Designing a minibinder for the mercuric resistance operon regulatory protein

The target is the mercuric resistance operon regulatory protein from Alphaproteobacteria.

Target sequence: MLRRAELASRLGCNLETIRYYEKIGLLPEPARSPSGHRLYSNVDQLRLRFILRARDLGFRTEDVRSLLGINDGMPSCAEVMVLAEAHLKDIRNRILDLQQMERQLSEIMIGCTGGQTSDCALTDKLFESR

Starting binder sequence: MKSYEELREEAKALRRELRENPNRETLEKLESVLDQMALFAEENDPFPYIFSTQAFVVAYRAVKKALEAQ

Predicted starting complex, target first:
Amino acid sequence: MLRRAELASRLGCNLETIRYYEKIGLLPEPARSPSGHRLYSNVDQLRLRFILRARDLGFRTEDVRSLLGINDGMPSCAEVMVLAEAHLKDIRNRILDLQQMERQLSEIMIGCTGGQTSDCALTDKLFESR
Amino acid sequence: MKSYEELREEAKALRRELRENPNRETLEKLESVLDQMALFAEENDPFPYIFSTQAFVVAYRAVKKALEAQ
């Protein structure tokens, strides 16, 4: 069993992150010691690690809630695959968007004459999108 | 010394046993297996291991909640 500070240190997150996930119900209320200190089990640690990793990969909080089975019980394998496929599609779309932004920025930089910002195509292009 | 796949097969068997006969002794065995599976998630680049393990964590918690309600 770990205290909250030990849990945060082991998983590389801050205390406020753990508090936030408890507040929104992704991480259940921990047990308490006889003296009232919060104690986190190994299963609590696995759950937090899952939450942190899913968020690193860009899953939304609502998707994490579904994957954890909080609202509607444990998802079937098929339901998990649907969520994973949708997320993979979103990742692929983000890659295409980033590639387009790379091309657009490269194109703008070719037109930059240097010197003053008012003379630079980069600033003109960045501010014209309205 | 057990591989992740050996641990996963143990977790599947324990989950099946708990489905048929919820009990604290078997639940503690599943917790121990989950602790060992978690080491793979910590020691390797672990995304597949974390997601693969989560179904057993959900099963573990469901049985634990049911036993505590009794």

Every structure and every effect on binding described here is a computational prediction rather than a measurement.

1. Q: Is predicted binding lost with the binder mutations E42D, D45E, F47Y and Q54N? A: No, a large gain is predicted. The starting binder has no reliable placement on the target, whereas this variant does. Binder Y47 rests against target R53 and L57, while binder N54 meets target F50 and hydrogen-bonds to the backbone of target L67. Binder E45 makes a backbone hydrogen bond to target R53, and binder D42 grazes target R49 and R53. No single mutation can take the credit, and all four carry forward as the parent sequence.

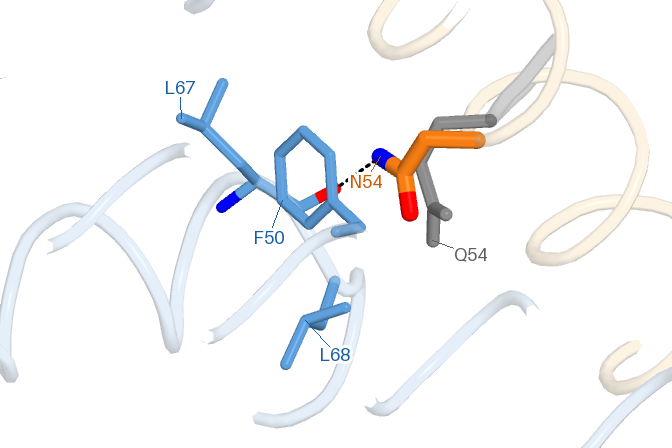
Binder Q54N beside target F50, L67 and L68, with the old side chain gray, the new one orange and target residues blue. Dashes in these pictures mark polar contacts in a single prediction; the text counts only contacts that most of the models share.

2. Q: Does A41P strengthen the binder's modelled hold on the target? A: Yes, it strengthens predicted binding. The alanine in this binder loop lies against target R49, which proline only brushes. However, binder A38 and F40 gain backbone hydrogen bonds to that arginine, and binder D42 settles against it. The benefit plausibly comes from how the surrounding loop sits once alanine is replaced. A41P joins the parent sequence.

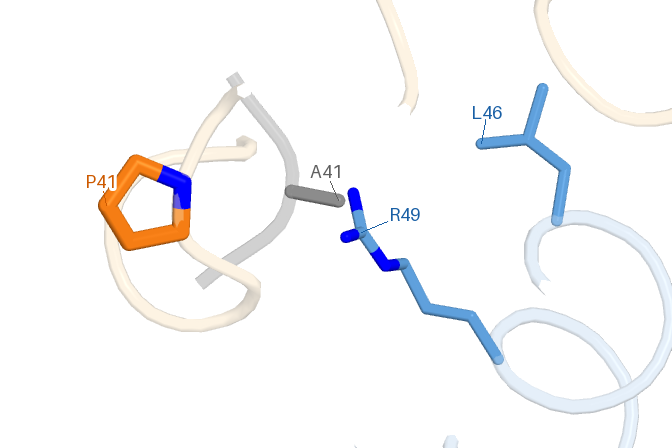
Binder A41P with target L46 and R49.

3. Q: Does the A55I variant gain or lose predicted affinity? A: It loses a great deal of predicted affinity. Binder A55, in helix 3, makes only glancing contact with target M74, and with isoleucine the binder cannot be placed reliably. A bulky, branched side chain may not fit here. The parent sequence keeps alanine.

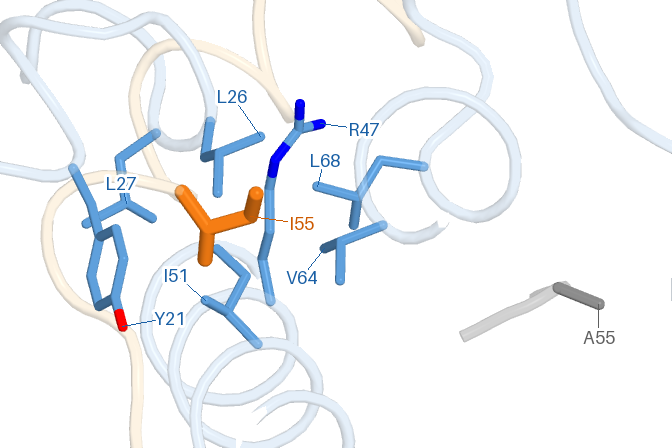
Binder A55I overlaid on the parent's pose, with target Y21, L26, L27, R47, I51, V64 and L68.

4. Q: Does D35F weaken or strengthen the binder's computed grip? A: It weakens the computed grip sharply. Binder D35, in helix 2, sits against target N42 and hydrogen-bonds to it, while the variant has no dependable binding position. Phenylalanine is larger and its ring cannot make that bond, and either difference could be responsible. Aspartate stays.

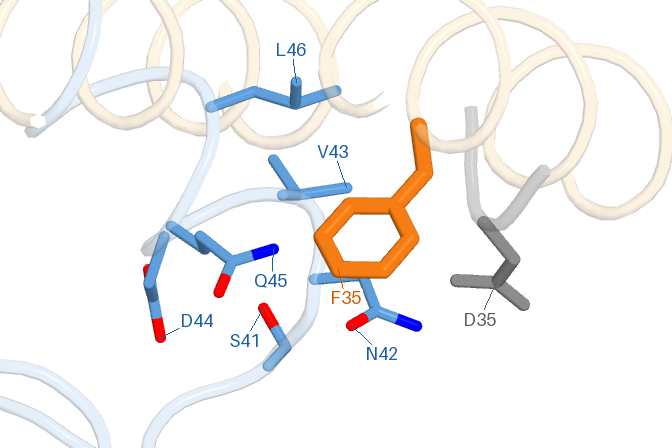
Binder D35F overlaid on the parent's pose, with target residues S41 through L46.

5. Q: Should I expect V58L to boost binding? A: No, expect essentially no change. At this helix 3 position, valine and leucine both contact target L68 and M74, so one aliphatic side chain seems to stand in for the other. Binder R61 loses its contact with target P28 at no evident net cost. The parent sequence is unchanged.

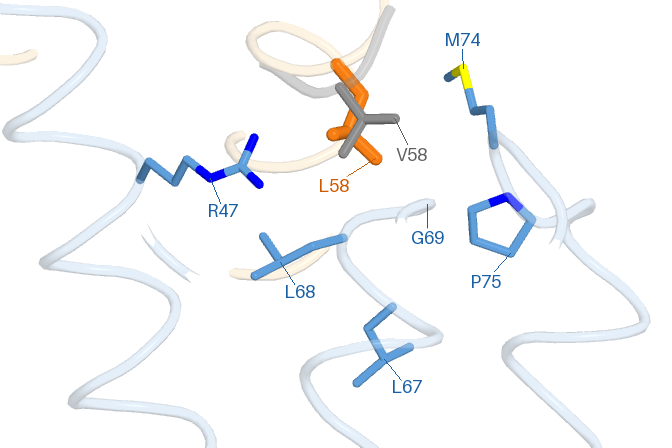
Binder V58L with target R47, L67, L68, G69, M74 and P75.

6. Q: Does the T53W variant show enhanced predicted affinity over the parent sequence? A: No, predicted affinity is greatly diminished. Binder T53, in helix 3, lies against target L46, and with tryptophan no convincing complex emerges. The large indole ring probably crowds a spot where the two proteins already meet. Threonine is retained.

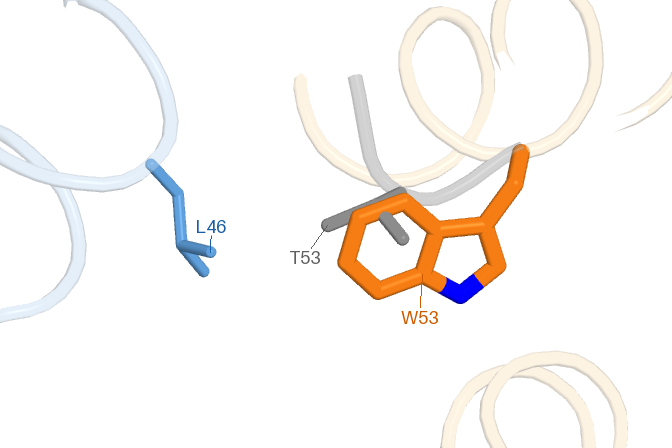
Binder T53W with target L46.

7. Q: Is modelled binding lost with V58Y? A: No, modelled binding improves. Where binder V58 touches target L68 and M74, tyrosine lies against G69, G73 and M74 in a target loop. Glycines leave the backbone exposed, which may offer a good resting surface for a flat ring. The gain comes even though binder D42 loses its salt bridge with target R53. V58Y enters the parent sequence.

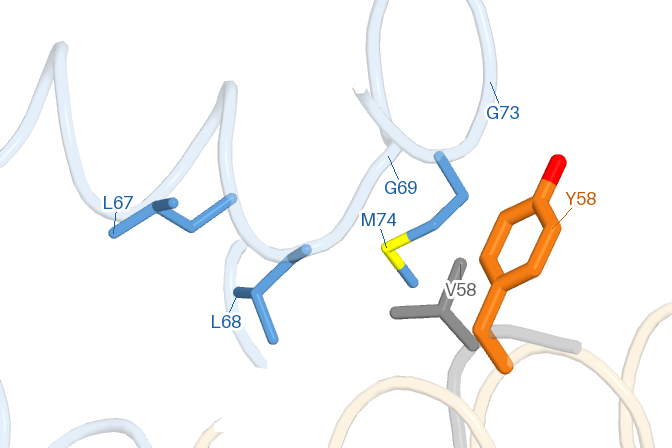
Binder V58Y with target L67, L68, G69, G73 and M74.

8. Q: Does A55E strengthen the binder's predicted hold on the target? A: No, predicted binding gets weaker. Glutamate makes fuller contact with target M74 than alanine does, but it puts a charge beside a nonpolar side chain. Since isoleucine also fares poorly, the simplest inference is that binder position 55 favors a small residue. Alanine stays.

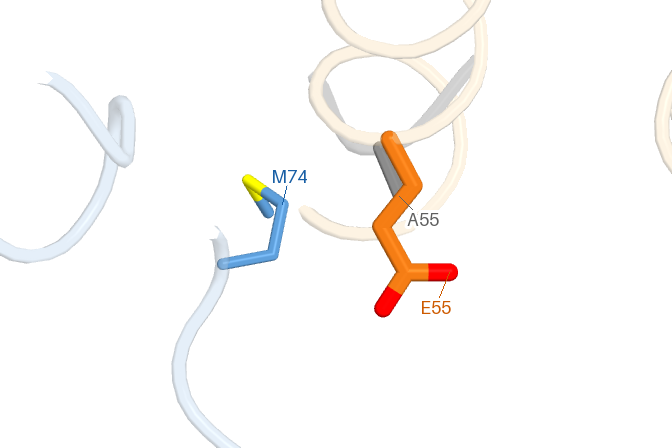
Binder A55E with target M74.

9. Q: Does the L39A variant gain or lose computed affinity? A: Neither; computed affinity is about the same. Binder position 39, in helix 2, has no persistent contact with the target as either leucine or alanine, which probably explains why trimming it matters so little. The mutation is not carried forward.

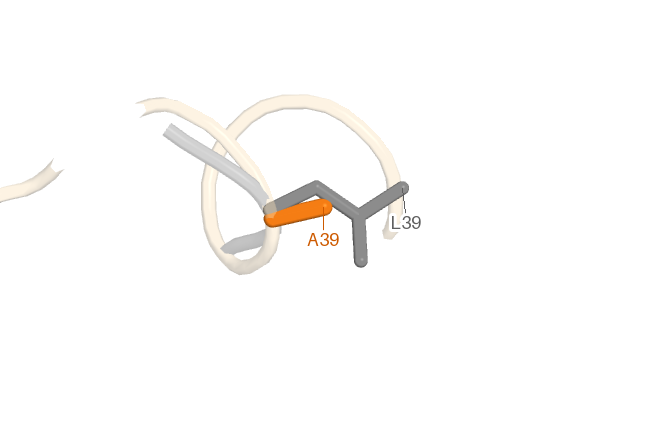
Binder L39A, with no target residue near enough to be drawn.

10. Q: Do L34Y, D42N, Y47A and Y58L together weaken or strengthen the modelled grip? A: They weaken the modelled grip severely, leaving the binder's placement uncertain. In the parent, binder L34 contacts target L46, and binder D42 forms a salt bridge with target R49 and a backbone hydrogen bond to target R53. Binder Y47 lies against target R53 and L57 and hydrogen-bonds to target D56, while binder Y58 covers target G69, G73 and M74. Added bulk at 34, lost charge at 42 and missing rings at 47 and 58 could each contribute. None of these mutations is kept.

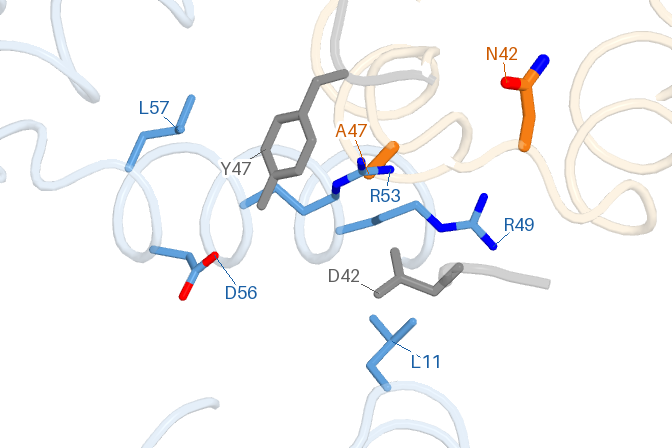
Binder Y47A and D42N overlaid on the parent's pose, with target L11, R49, R53, D56 and L57.

11. Q: Should I expect Y60V to boost binding? A: No, expect a steep decline. Binder Y60, in helix 3, leans on target V43, and the valine variant finds no well-defined position on the target. Valine may be too short to preserve that contact, or may support the binder's helix less well. The parent sequence keeps tyrosine.

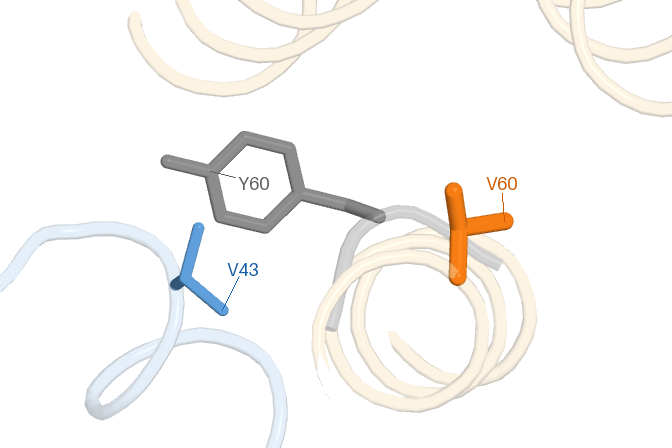
Binder Y60V overlaid on the parent's pose, with target V43.

12. Q: Does the F40E variant show enhanced computed affinity over the parent sequence? A: No, computed affinity is far lower, and the binder no longer docks reliably. Binder F40 hydrogen-bonds to target R49 through its backbone, which glutamate could also do, so the contacts do not explain the result. The ring may help hold the binder's own loop in shape. Phenylalanine stays.

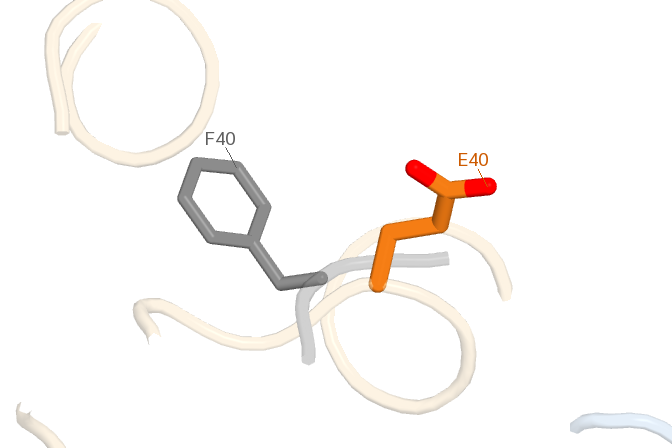
Binder F40E, with no target residue close enough to appear.

13. Q: Is predicted binding lost with I50L? A: No, it is predicted to be preserved. In binder helix 3, both isoleucine and leucine nestle against target F50 and R53, and their equal size and similar hydrophobicity probably make them interchangeable. Binder A38 gains a backbone hydrogen bond to target Q45 without a clear overall benefit. The parent sequence retains isoleucine.

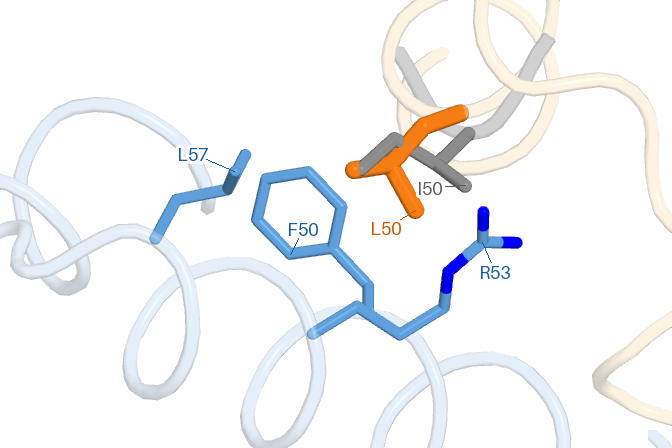
Binder I50L with target F50, R53 and L57.

14. Q: Does P46W strengthen the binder's modelled hold on the target? A: Yes, it strengthens modelled binding. Binder P46, near the start of helix 3, only grazes target R53, whereas tryptophan spreads across target R49, F50 and R53. A broad aromatic ring suits both phenylalanine and the flat, charged ends of arginines. That apparently outweighs the losses: binder D42 and E45 give up salt bridges with target R49, and E45 also loses its backbone hydrogen bond to target R53. P46W joins the parent sequence.

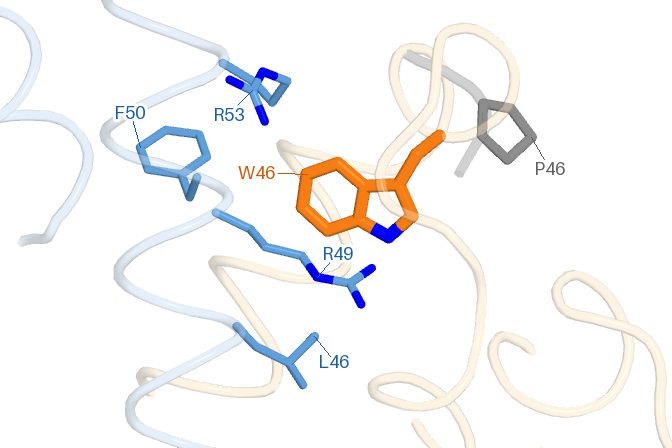
Binder P46W with target L46, R49, F50 and R53.

15. Q: Does the variant with W46D, Y47F, N54A and Y58L gain or lose predicted affinity? A: It loses predicted affinity heavily, and no trustworthy complex results. The mutations remove the binder's indole from target R49, F50 and R53, the hydroxyl from its ring beside target R53 and L57, the amide that bonds to the backbone of target L67, and the ring against target G69, G73 and M74. Their separate costs cannot be untangled, though W46 and Y58 each help when introduced alone. The parent sequence stands.

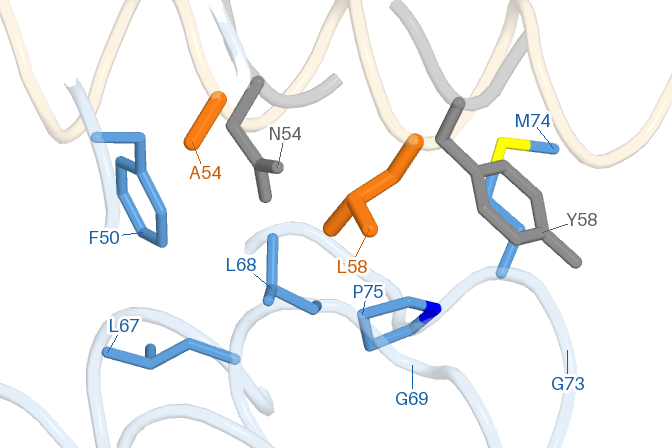
Binder Y58L and N54A with target F50, L67, L68, G69, G73, M74 and P75.

16. Q: Does P41L weaken or strengthen the binder's computed grip? A: Neither, the computed grip is essentially unchanged. Leucine contacts target R49 more fully than proline does. Binder D42 gains salt bridges with target R10 and R49, and binder E45 also pairs with R49. In exchange, binder A38 loses its backbone hydrogen bond to target R49, and binder W46 loses contact with target R49 and R53. These shifts seem to cancel, so proline is not essential here, but it stays in the parent sequence.

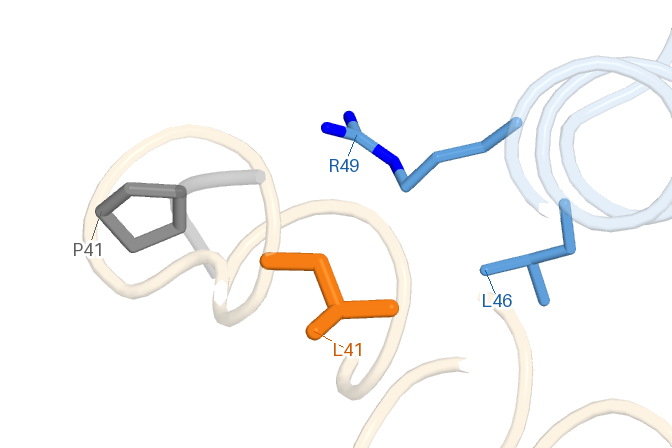
Binder P41L with target L46 and R49, the parent binder overlaid on the variant's pose.

17. Q: Should I expect I50V to boost binding? A: No, expect a decline. Valine still reaches target F50 and R53, but binder W46 loses its contact with target R53. Given that leucine is tolerated, binder position 50 seems to need more hydrophobic volume than valine supplies. Isoleucine is kept.

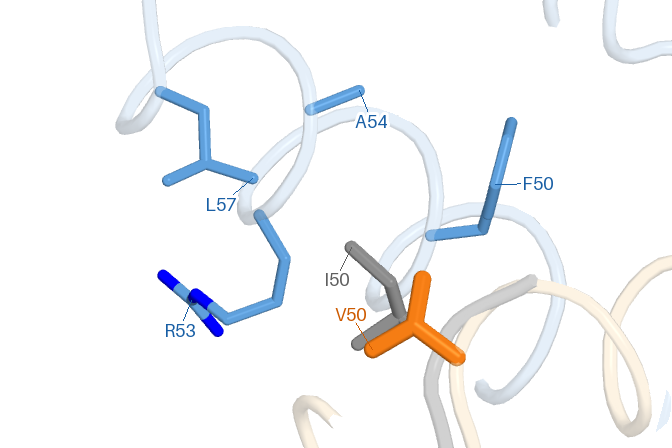
Binder I50V with target F50, R53, A54 and L57.

18. Q: Does the variant with D35N, A38I, Y47W and V57L show enhanced predicted affinity over the parent sequence? A: No, predicted affinity is much diminished, and the binding position becomes uncertain. In the parent, binder D35 hydrogen-bonds to target N42, and binder A38 fits against target N42 and L46 while its backbone bonds to target R49. Binder Y47 meets target R53 and L57, and binder V57 touches target L46. Three mutations add bulk at occupied sites and the other removes a charge, so crowding is plausible, but no one mutation can be blamed. None is adopted.

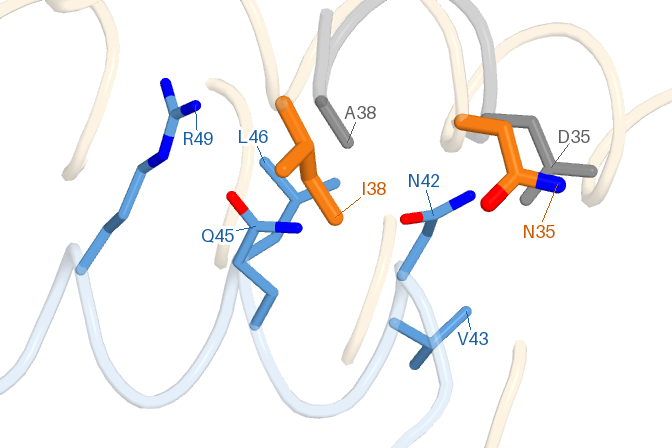
Binder A38I and D35N overlaid on the parent's pose, with target N42, V43, Q45, L46 and R49.

The best design overall is variant 14, which carries A41P, E42D, D45E, P46W, F47Y, Q54N and V58Y. Its interface is modelled with confidence, and its predicted binding is far better than that of the starting binder.

Final binder sequence: MKSYEELREEAKALRRELRENPNRETLEKLESVLDQMALFPDENEWYPYIFSTNAFVYAYRAVKKALEAQ

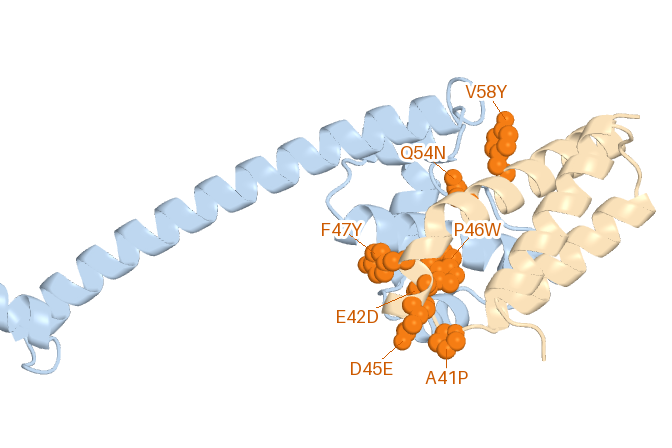
The whole final complex, with the target pale blue, the binder pale orange and side chains that differ from the start shown as orange spheres.

The predictions favor a binder whose helix 3 lays aromatic and hydrophobic side chains across target R49, F50, R53 and L57. That means tryptophan at binder position 46 and isoleucine or leucine at 50, along with tyrosine at 58 to cover the target loop at G69, G73 and M74. Binder D42, which pairs with target R53, Y47, which lies on target R53 and L57, and N54, which bonds to the backbone of target L67, also belong to the favored interface, though none is tested alone. Binder F51, never mutated, contacts target F50, F59, L67 and V80.

Around target N42, V43 and L46, the predictions favor keeping the binder's hydrogen-bonding D35, compact T53 and aromatic Y60, with binder L34, A38 and V57 supplying nonpolar contact. In the binder loop beside target R49, they favor phenylalanine at 40 and proline or leucine at 41. They disfavor large rings at binder positions 35 and 53, isoleucine or glutamate in place of the small A55, glutamate at 40, and shortening position 50 or 60 to valine.